The starting design was a 92-residue minibinder set against a DUF1871 domain-containing protein from Bacillota. All the structures and binding outcomes that follow were computed, and none was measured.

Target sequence: MSSYKIVKKIINEWDPVGLFPMAPIDEYELEICRIADYIDSTKIVQVDDLSERIESVFTKTFGDDSFVKNIEDCKTVAKKIIDEIA

Starting design: SRGIKPLKLFVKLVKVVKNGGGKEDFDKVFKDFMKELEGEPFTEEDFLDLLYYIKDMLKHLSKEIADIILDLVSKYFGVSKEDLIRIIKAIQ

Co-folded model of the target and the binder:
């Protein structure tokens, strides 16, 4: 499974902004692509670095008022992504 | 490119729905959005993107909440409720 497909599955299950089922299924596509591109361009992906990247990507799109920052949630998601890529 | 303006409004509407908010909460979201929009273009494409989001959201709402949201779109964007319903049916 490509990094894009793995990231897509895990991000949509996570639904960090709480948009589903009311939003279209592809609503997080931009964030998914940014995270997958980071992974594909990084030789060794560390959990803490991916966690911070996930948090940054969602904060940039949705802002602090729509995306509630929770680095521990981002770390859990990052671990899931890394485990499935391995 | 993704329409950020309609997305930001949509996200706030979803939050009001999930928090169990009522008409006053929805009205505040629209009012604040229109203030933020002041002086910036909100194109026909932006409006169609908004209606695309609202169409999907309405599928999950009670008639009461759906009517409140459609009334507020009509109020703040100056489009009759009848025209809104016609456009939403056409973009299915």
């Amino acid at each position: 499974m490509s990094s894009y497909k793995i990231v897509k599955k895990i991000i949509n299950e996570w639904d960090p902004v709480g948009l589903f089922p009311m939003a279209p299924i592809d609503e997080y596509e931009l964030e998914i692509c940014r995270i997958a591109d980071y992974i594909d361009s990084t030789k060794i992906v560390q959990v803490d670095d991916l966690s911070e990247r996930i948090e940054s990507v969602f904060t940039k799109t949705f802002g602090d008022d729509s995306f509630v920052k929770n680095i521990e949630d981002c770390k859990t998601v990052a671990k899931k992504i890394i485990d499935e890529i391995a | 490119s993704r329409g950020i303006k309609p997305l930001k409004l949509f996200v706030k509407l979803v939050k009001v729905v999930k928090n169990g908010g009522g008409k006053e909460d929805f009205d505040k979201v629209f009012k604040d959005f229109m203030k933020e929009l002041e002086g910036e273009p909100f194109t026909e494409e932006d409006f169609l993107d908004l209606l695309y989001y609202i169409k999907d959201m309405l599928k999950h709402l009670s008639k009461e909440i759906a009517d409140i949201i459609l009334d507020l779109v009509s109020k703040y964007f100056g489009v009759s409720k009848e025209d809104l319903i016609r456009i939403i049916k056409a973009i299915q």

The binder laid its first and third helices against a largely nonpolar target loop running from G18 to P24. Its first helix also reached the target's F62, D65 and S66, while R2, near the binder's N-terminus, paired with the target's E27 and E31. Each mutant was compared with the parent sequence, meaning the best design up to that point.

## Mutant 1: H60G

The H60G variant was predicted to engage the target less strongly than the parent sequence did. In the binder's third helix, H60 had hydrogen-bonded to the backbone of target P21 and rested against P21 and M22. Glycine has no side chain for either job and can destabilize a helix. No reliable pose emerged.

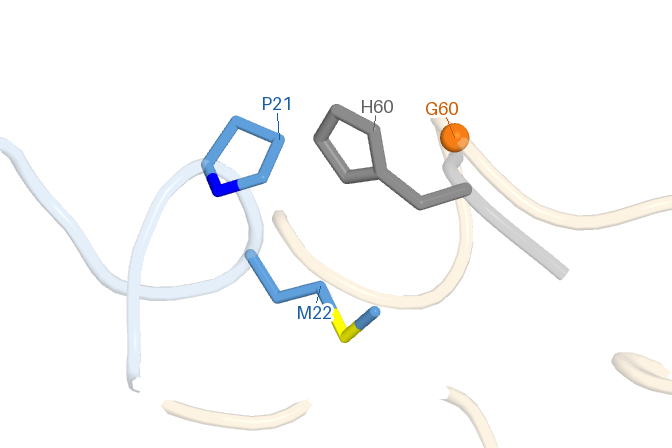
H60G beside target P21 and M22, with the old side chain in gray, the new in orange and target residues in blue. These views use one predicted model apiece and draw its polar contacts as dashes; the description keeps to bonds found in a majority of the models.

## Mutant 2: K18Y

For K18Y, the prediction was much weaker binding. From the first helix, K18 had hydrogen-bonded to the backbone of target G18 and F20 while lying against M22. A rigid ring probably could not mimic that flexible chain and its amino tip, though the mutant's placement was too uncertain to tell.

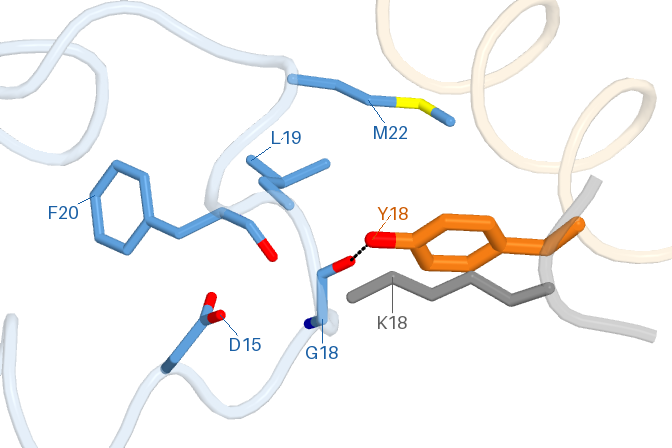
K18Y near target G18, F20 and M22.

## Mutant 3: H60S

H60S likely made the binder looser, according to the model, and left its pose unresolved. Serine can form hydrogen bonds, but it was presumably too short to replace histidine against target P21 and M22.

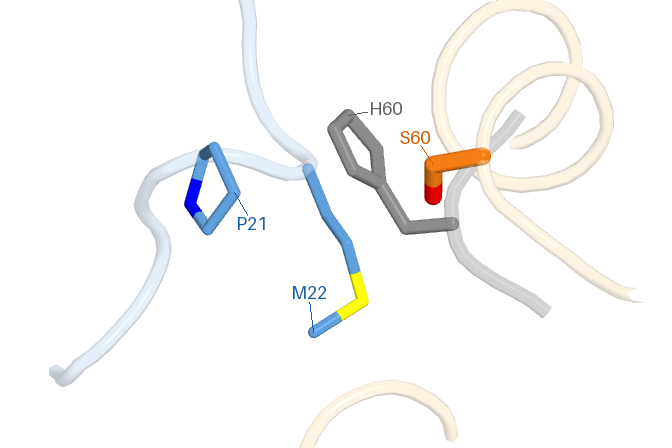
H60S with target P21 and M22.

## Mutant 4: K18P

Under K18P, interaction with the target was expected to be disfavoured. No dependable pose was found. Proline lacks the amino group that had reached target G18 and F20, and it may also have distorted the helix.

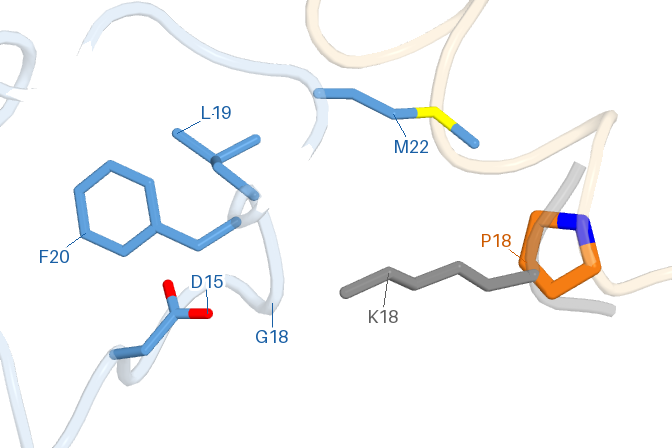
K18P alongside target G18, F20 and M22.

## Mutant 5: Y53F

The Y53F variant engaged the target about as strongly as the parent sequence in the prediction, and was not kept. Removing the hydroxyl from this third-helix residue ended its hydrogen bond to target E27, although the ring still packed there. Both it and binder Y52 lost contact with target P24. These interactions appeared dispensable in this background.

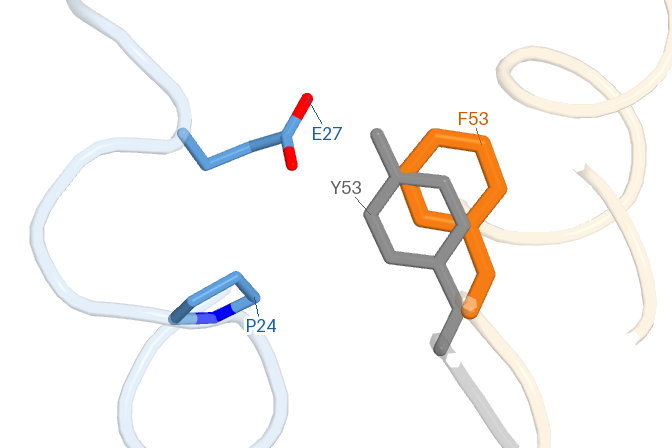
Y53F with target P24 and E27.

## Mutant 6: K18E

K18E came out weaker in predicted binding, again without a trustworthy pose. Glutamate cannot donate hydrogen bonds to backbone carbonyls such as those of target G18 and F20. Three very different replacements had now fallen short, suggesting that lysine's reach and donor tip mattered.

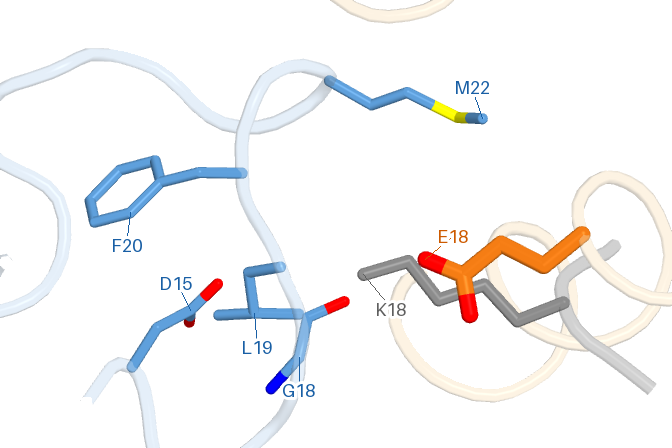
K18E close to target G18, F20 and M22.

## Mutant 7: F10Y

F10Y likely loosened the modelled binding. In the first helix, F10 had packed against target A23. The added hydroxyl may have been crowded or buried without a partner, but with no settled pose that remained a guess.

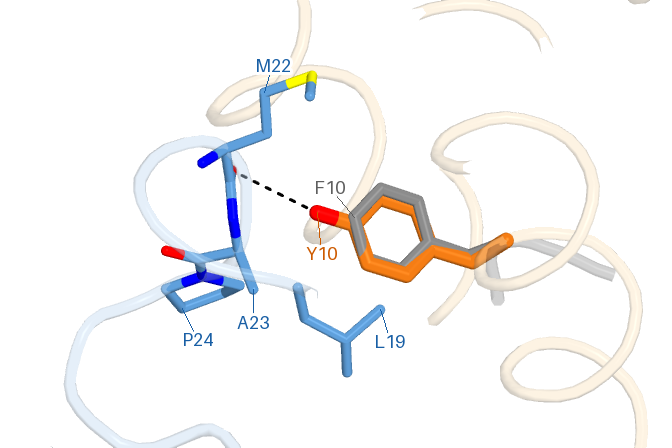
F10Y among target L19, M22, A23 and P24.

## Mutant 8: R2Y

With R2Y, the interaction was predicted to be essentially unaffected, and the parent sequence stayed. R2 had formed salt bridges with target E27 and E31, besides packing on E27 and hydrogen-bonding to its backbone. Tyrosine made no lasting contact. Charge pairs from an exposed loop compete with water, which may explain their small contribution.

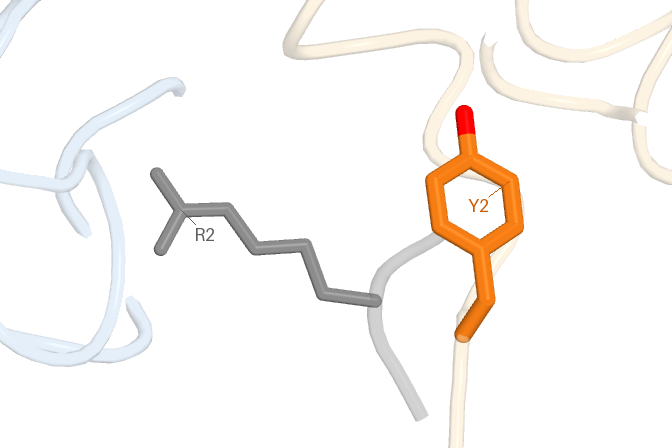
R2Y, with the old binder laid onto the new pose and no target residue near enough to draw.

## Mutant 9: V11T

The V11T variant was computed to engage the target more strongly than the parent sequence did. In the first helix, valine had touched target L19 and F62, whereas the similarly shaped but more polar threonine touched only L19. The contacts did not explain the gain. V11T was carried forward.

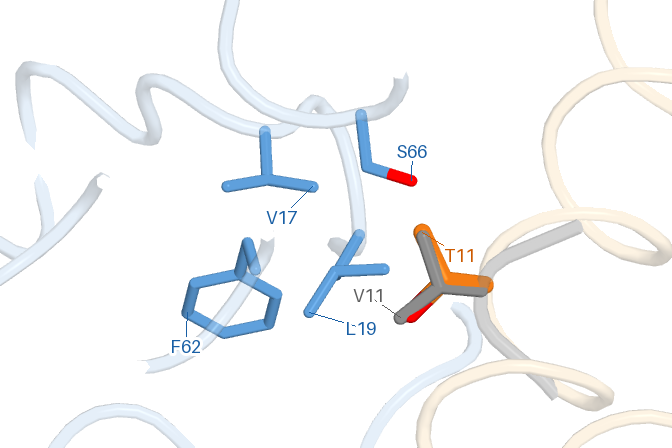
V11T with target V17, L19, F62 and S66.

## Mutant 10: D56H

For D56H, predicted binding was far stronger. In the third helix, aspartate had only grazed target M22 and P24, while histidine packed against P24. A ring is a natural partner for proline, and shedding a negative charge near an acidic stretch of the target may also have helped. The parent sequence became V11T+D56H.

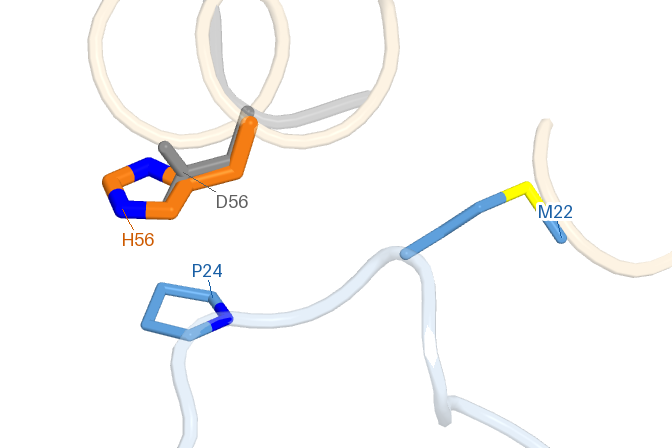
D56H next to target M22 and P24.

## Mutant 11: F10H

F10H likely made a much looser binder, by the model's estimate. F10 now lay against target M22 as well as A23. Histidine kept A23 but traded the M22 packing for a backbone hydrogen bond, and binder H56 also reached A23. Meanwhile, the binder lost its R2 salt bridge to E27, its K15 hydrogen bond to S66 and its M57 packing on M22. As with tyrosine, a more polar ring seemed poorly suited here.

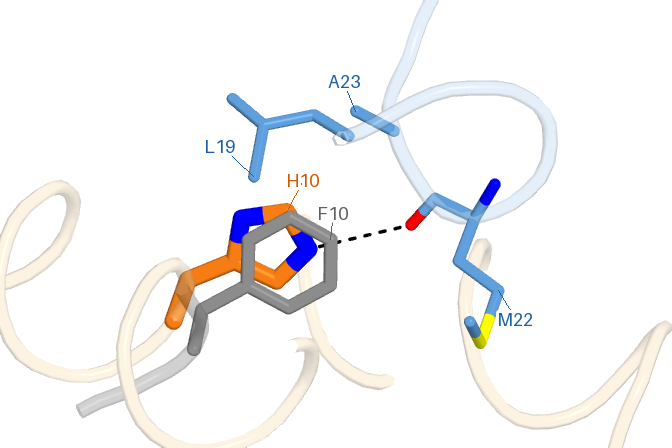
F10H with target L19, M22 and A23.

## Mutant 12: V17A

Under V17A, the computed interaction was about unchanged, and the mutation was not adopted. Alanine in the first helix still touched target M22, as valine had, although binder K18 stopped packing on it. A small side chain apparently sufficed.

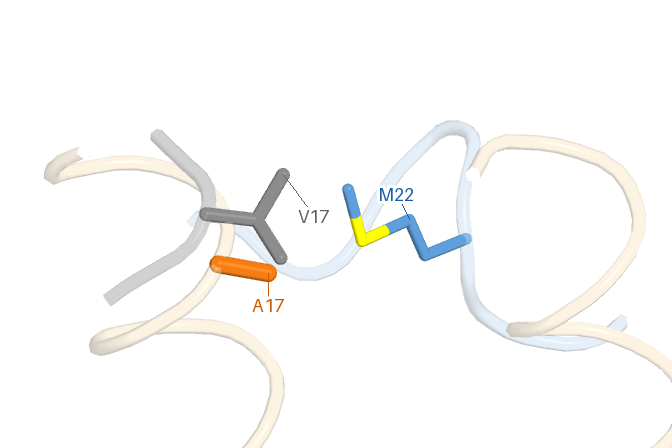
V17A beside target M22.

## Mutant 13: K8L

The K8L variant was predicted to engage the target more strongly than the parent sequence. Lysine at this first-helix position had held no steady contact, whereas leucine packed against target F62. The new hydrophobic contact seemingly outweighed a lost salt bridge between binder K12 and target D65. The parent sequence became K8L+V11T+D56H.

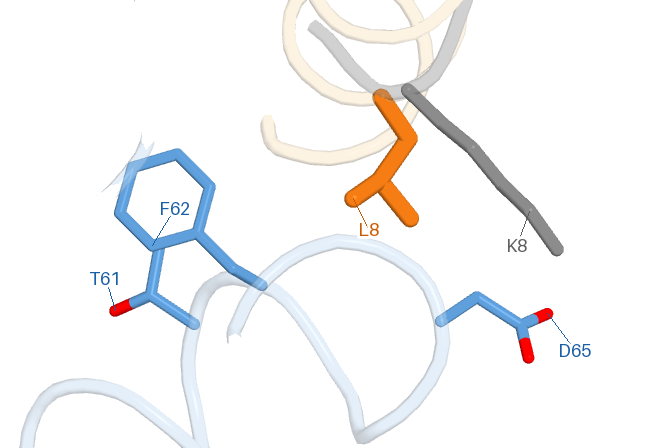
K8L near target T61, F62 and D65.

## Mutant 14: L7F

With L7F, modelled binding was far weaker. In the first helix, L7 had packed against target E27 and F62, and phenylalanine kept both while adding L19. However, binder L8 lost F62, V14 lost L19, and K15 lost its hydrogen bond to S66. The larger ring probably nudged the helix out of position, gaining one contact at its neighbours' expense.

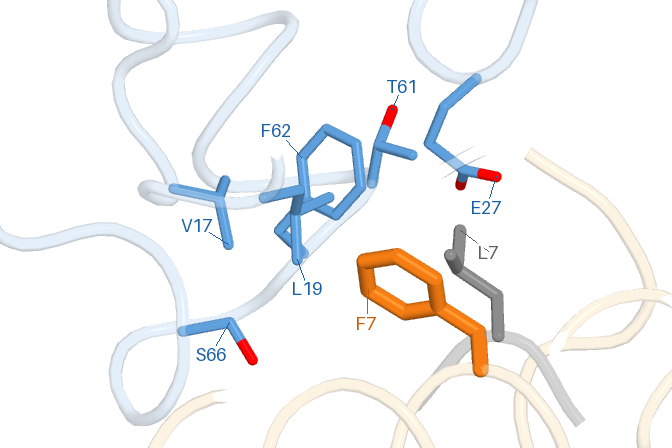
L7F among target L19, E27, T61 and F62.

## Mutant 15: L8Q

L8Q likely loosened binding in the model. Glutamine gave up leucine's packing on target F62 and found no steady partner. The salt bridge from binder K12 to target D65 returned without making up the difference, supporting the idea that position 8 benefited from a hydrophobic side chain.

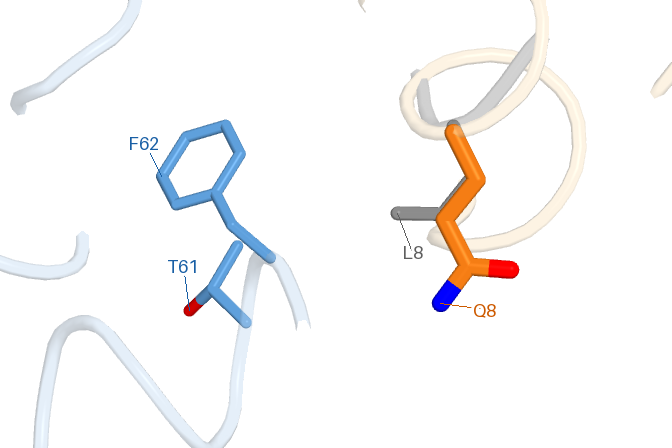
L8Q with target T61 and F62.

## Mutant 16: F10H

Under F10H, this time in the parent sequence carrying L8, the interaction was predicted to be disfavoured. Histidine again kept target A23 and swapped M22 packing for a backbone hydrogen bond. Binder K12 paired with D65, K15 hydrogen-bonded to the backbone of target V17, and H56 reached A23, but R2 lost its E27 salt bridge and M57 lost M22. Extra polar contacts apparently could not replace the packing around M22.

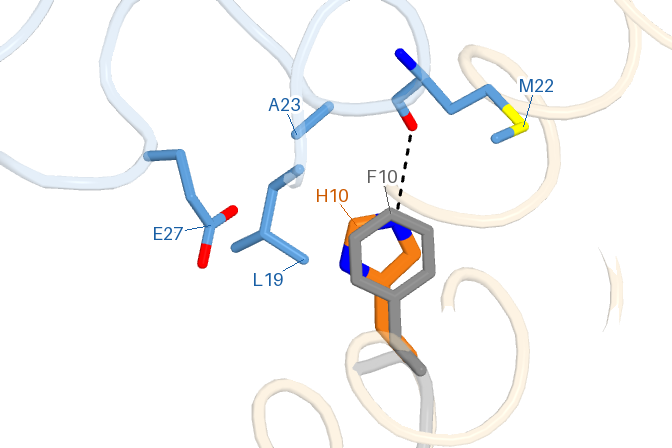
F10H with target L19, M22, A23 and E27.

## The design and its target

The best design was K8L+V11T+D56H, with a confidently modelled interface and far stronger predicted binding than the start.

Final design: SRGIKPLLLFTKLVKVVKNGGGKEDFDKVFKDFMKELEGEPFTEEDFLDLLYYIKHMLKHLSKEIADIILDLVSKYFGVSKEDLIRIIKAIQ

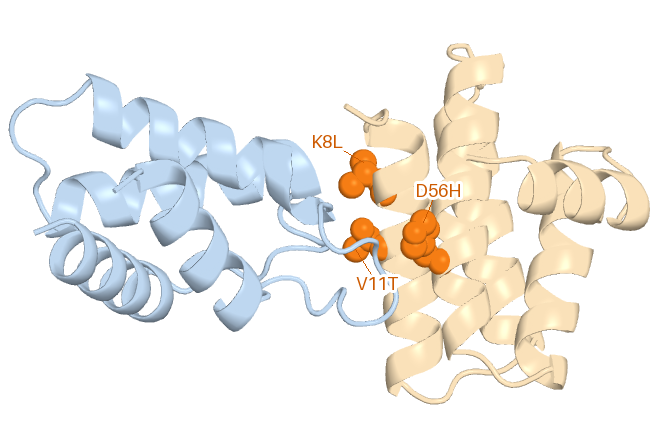
The final complex, with the target pale blue, the binder pale orange and the side chains that differ from the start as orange spheres.

The predictions favoured a binder that enclosed the target's G18 to P24 loop. Binder F10, V14, V17 and M57 surrounded target M22, with phenylalanine preferred at position 10 and alanine tolerated at 17. Long hydrogen-bonding side chains, K18 and H60, addressed the loop's backbone, and histidine at 56 covered target P24. Farther along, leucines at binder positions 7 and 8 suited target F62, and threonine at 11 was preferred beside target L19.

The predictions argued against polar rings at binder position 10, extra bulk at 7, lysine or glutamine at 8, aspartate at 56, tiny residues at 60, and tyrosine, proline or glutamate at 18. The salt bridges and the Y53 hydroxyl appeared expendable. Above all, the modelled target favoured well-fitted packing and hydrogen bonds from K18 and H60 to its loop backbone.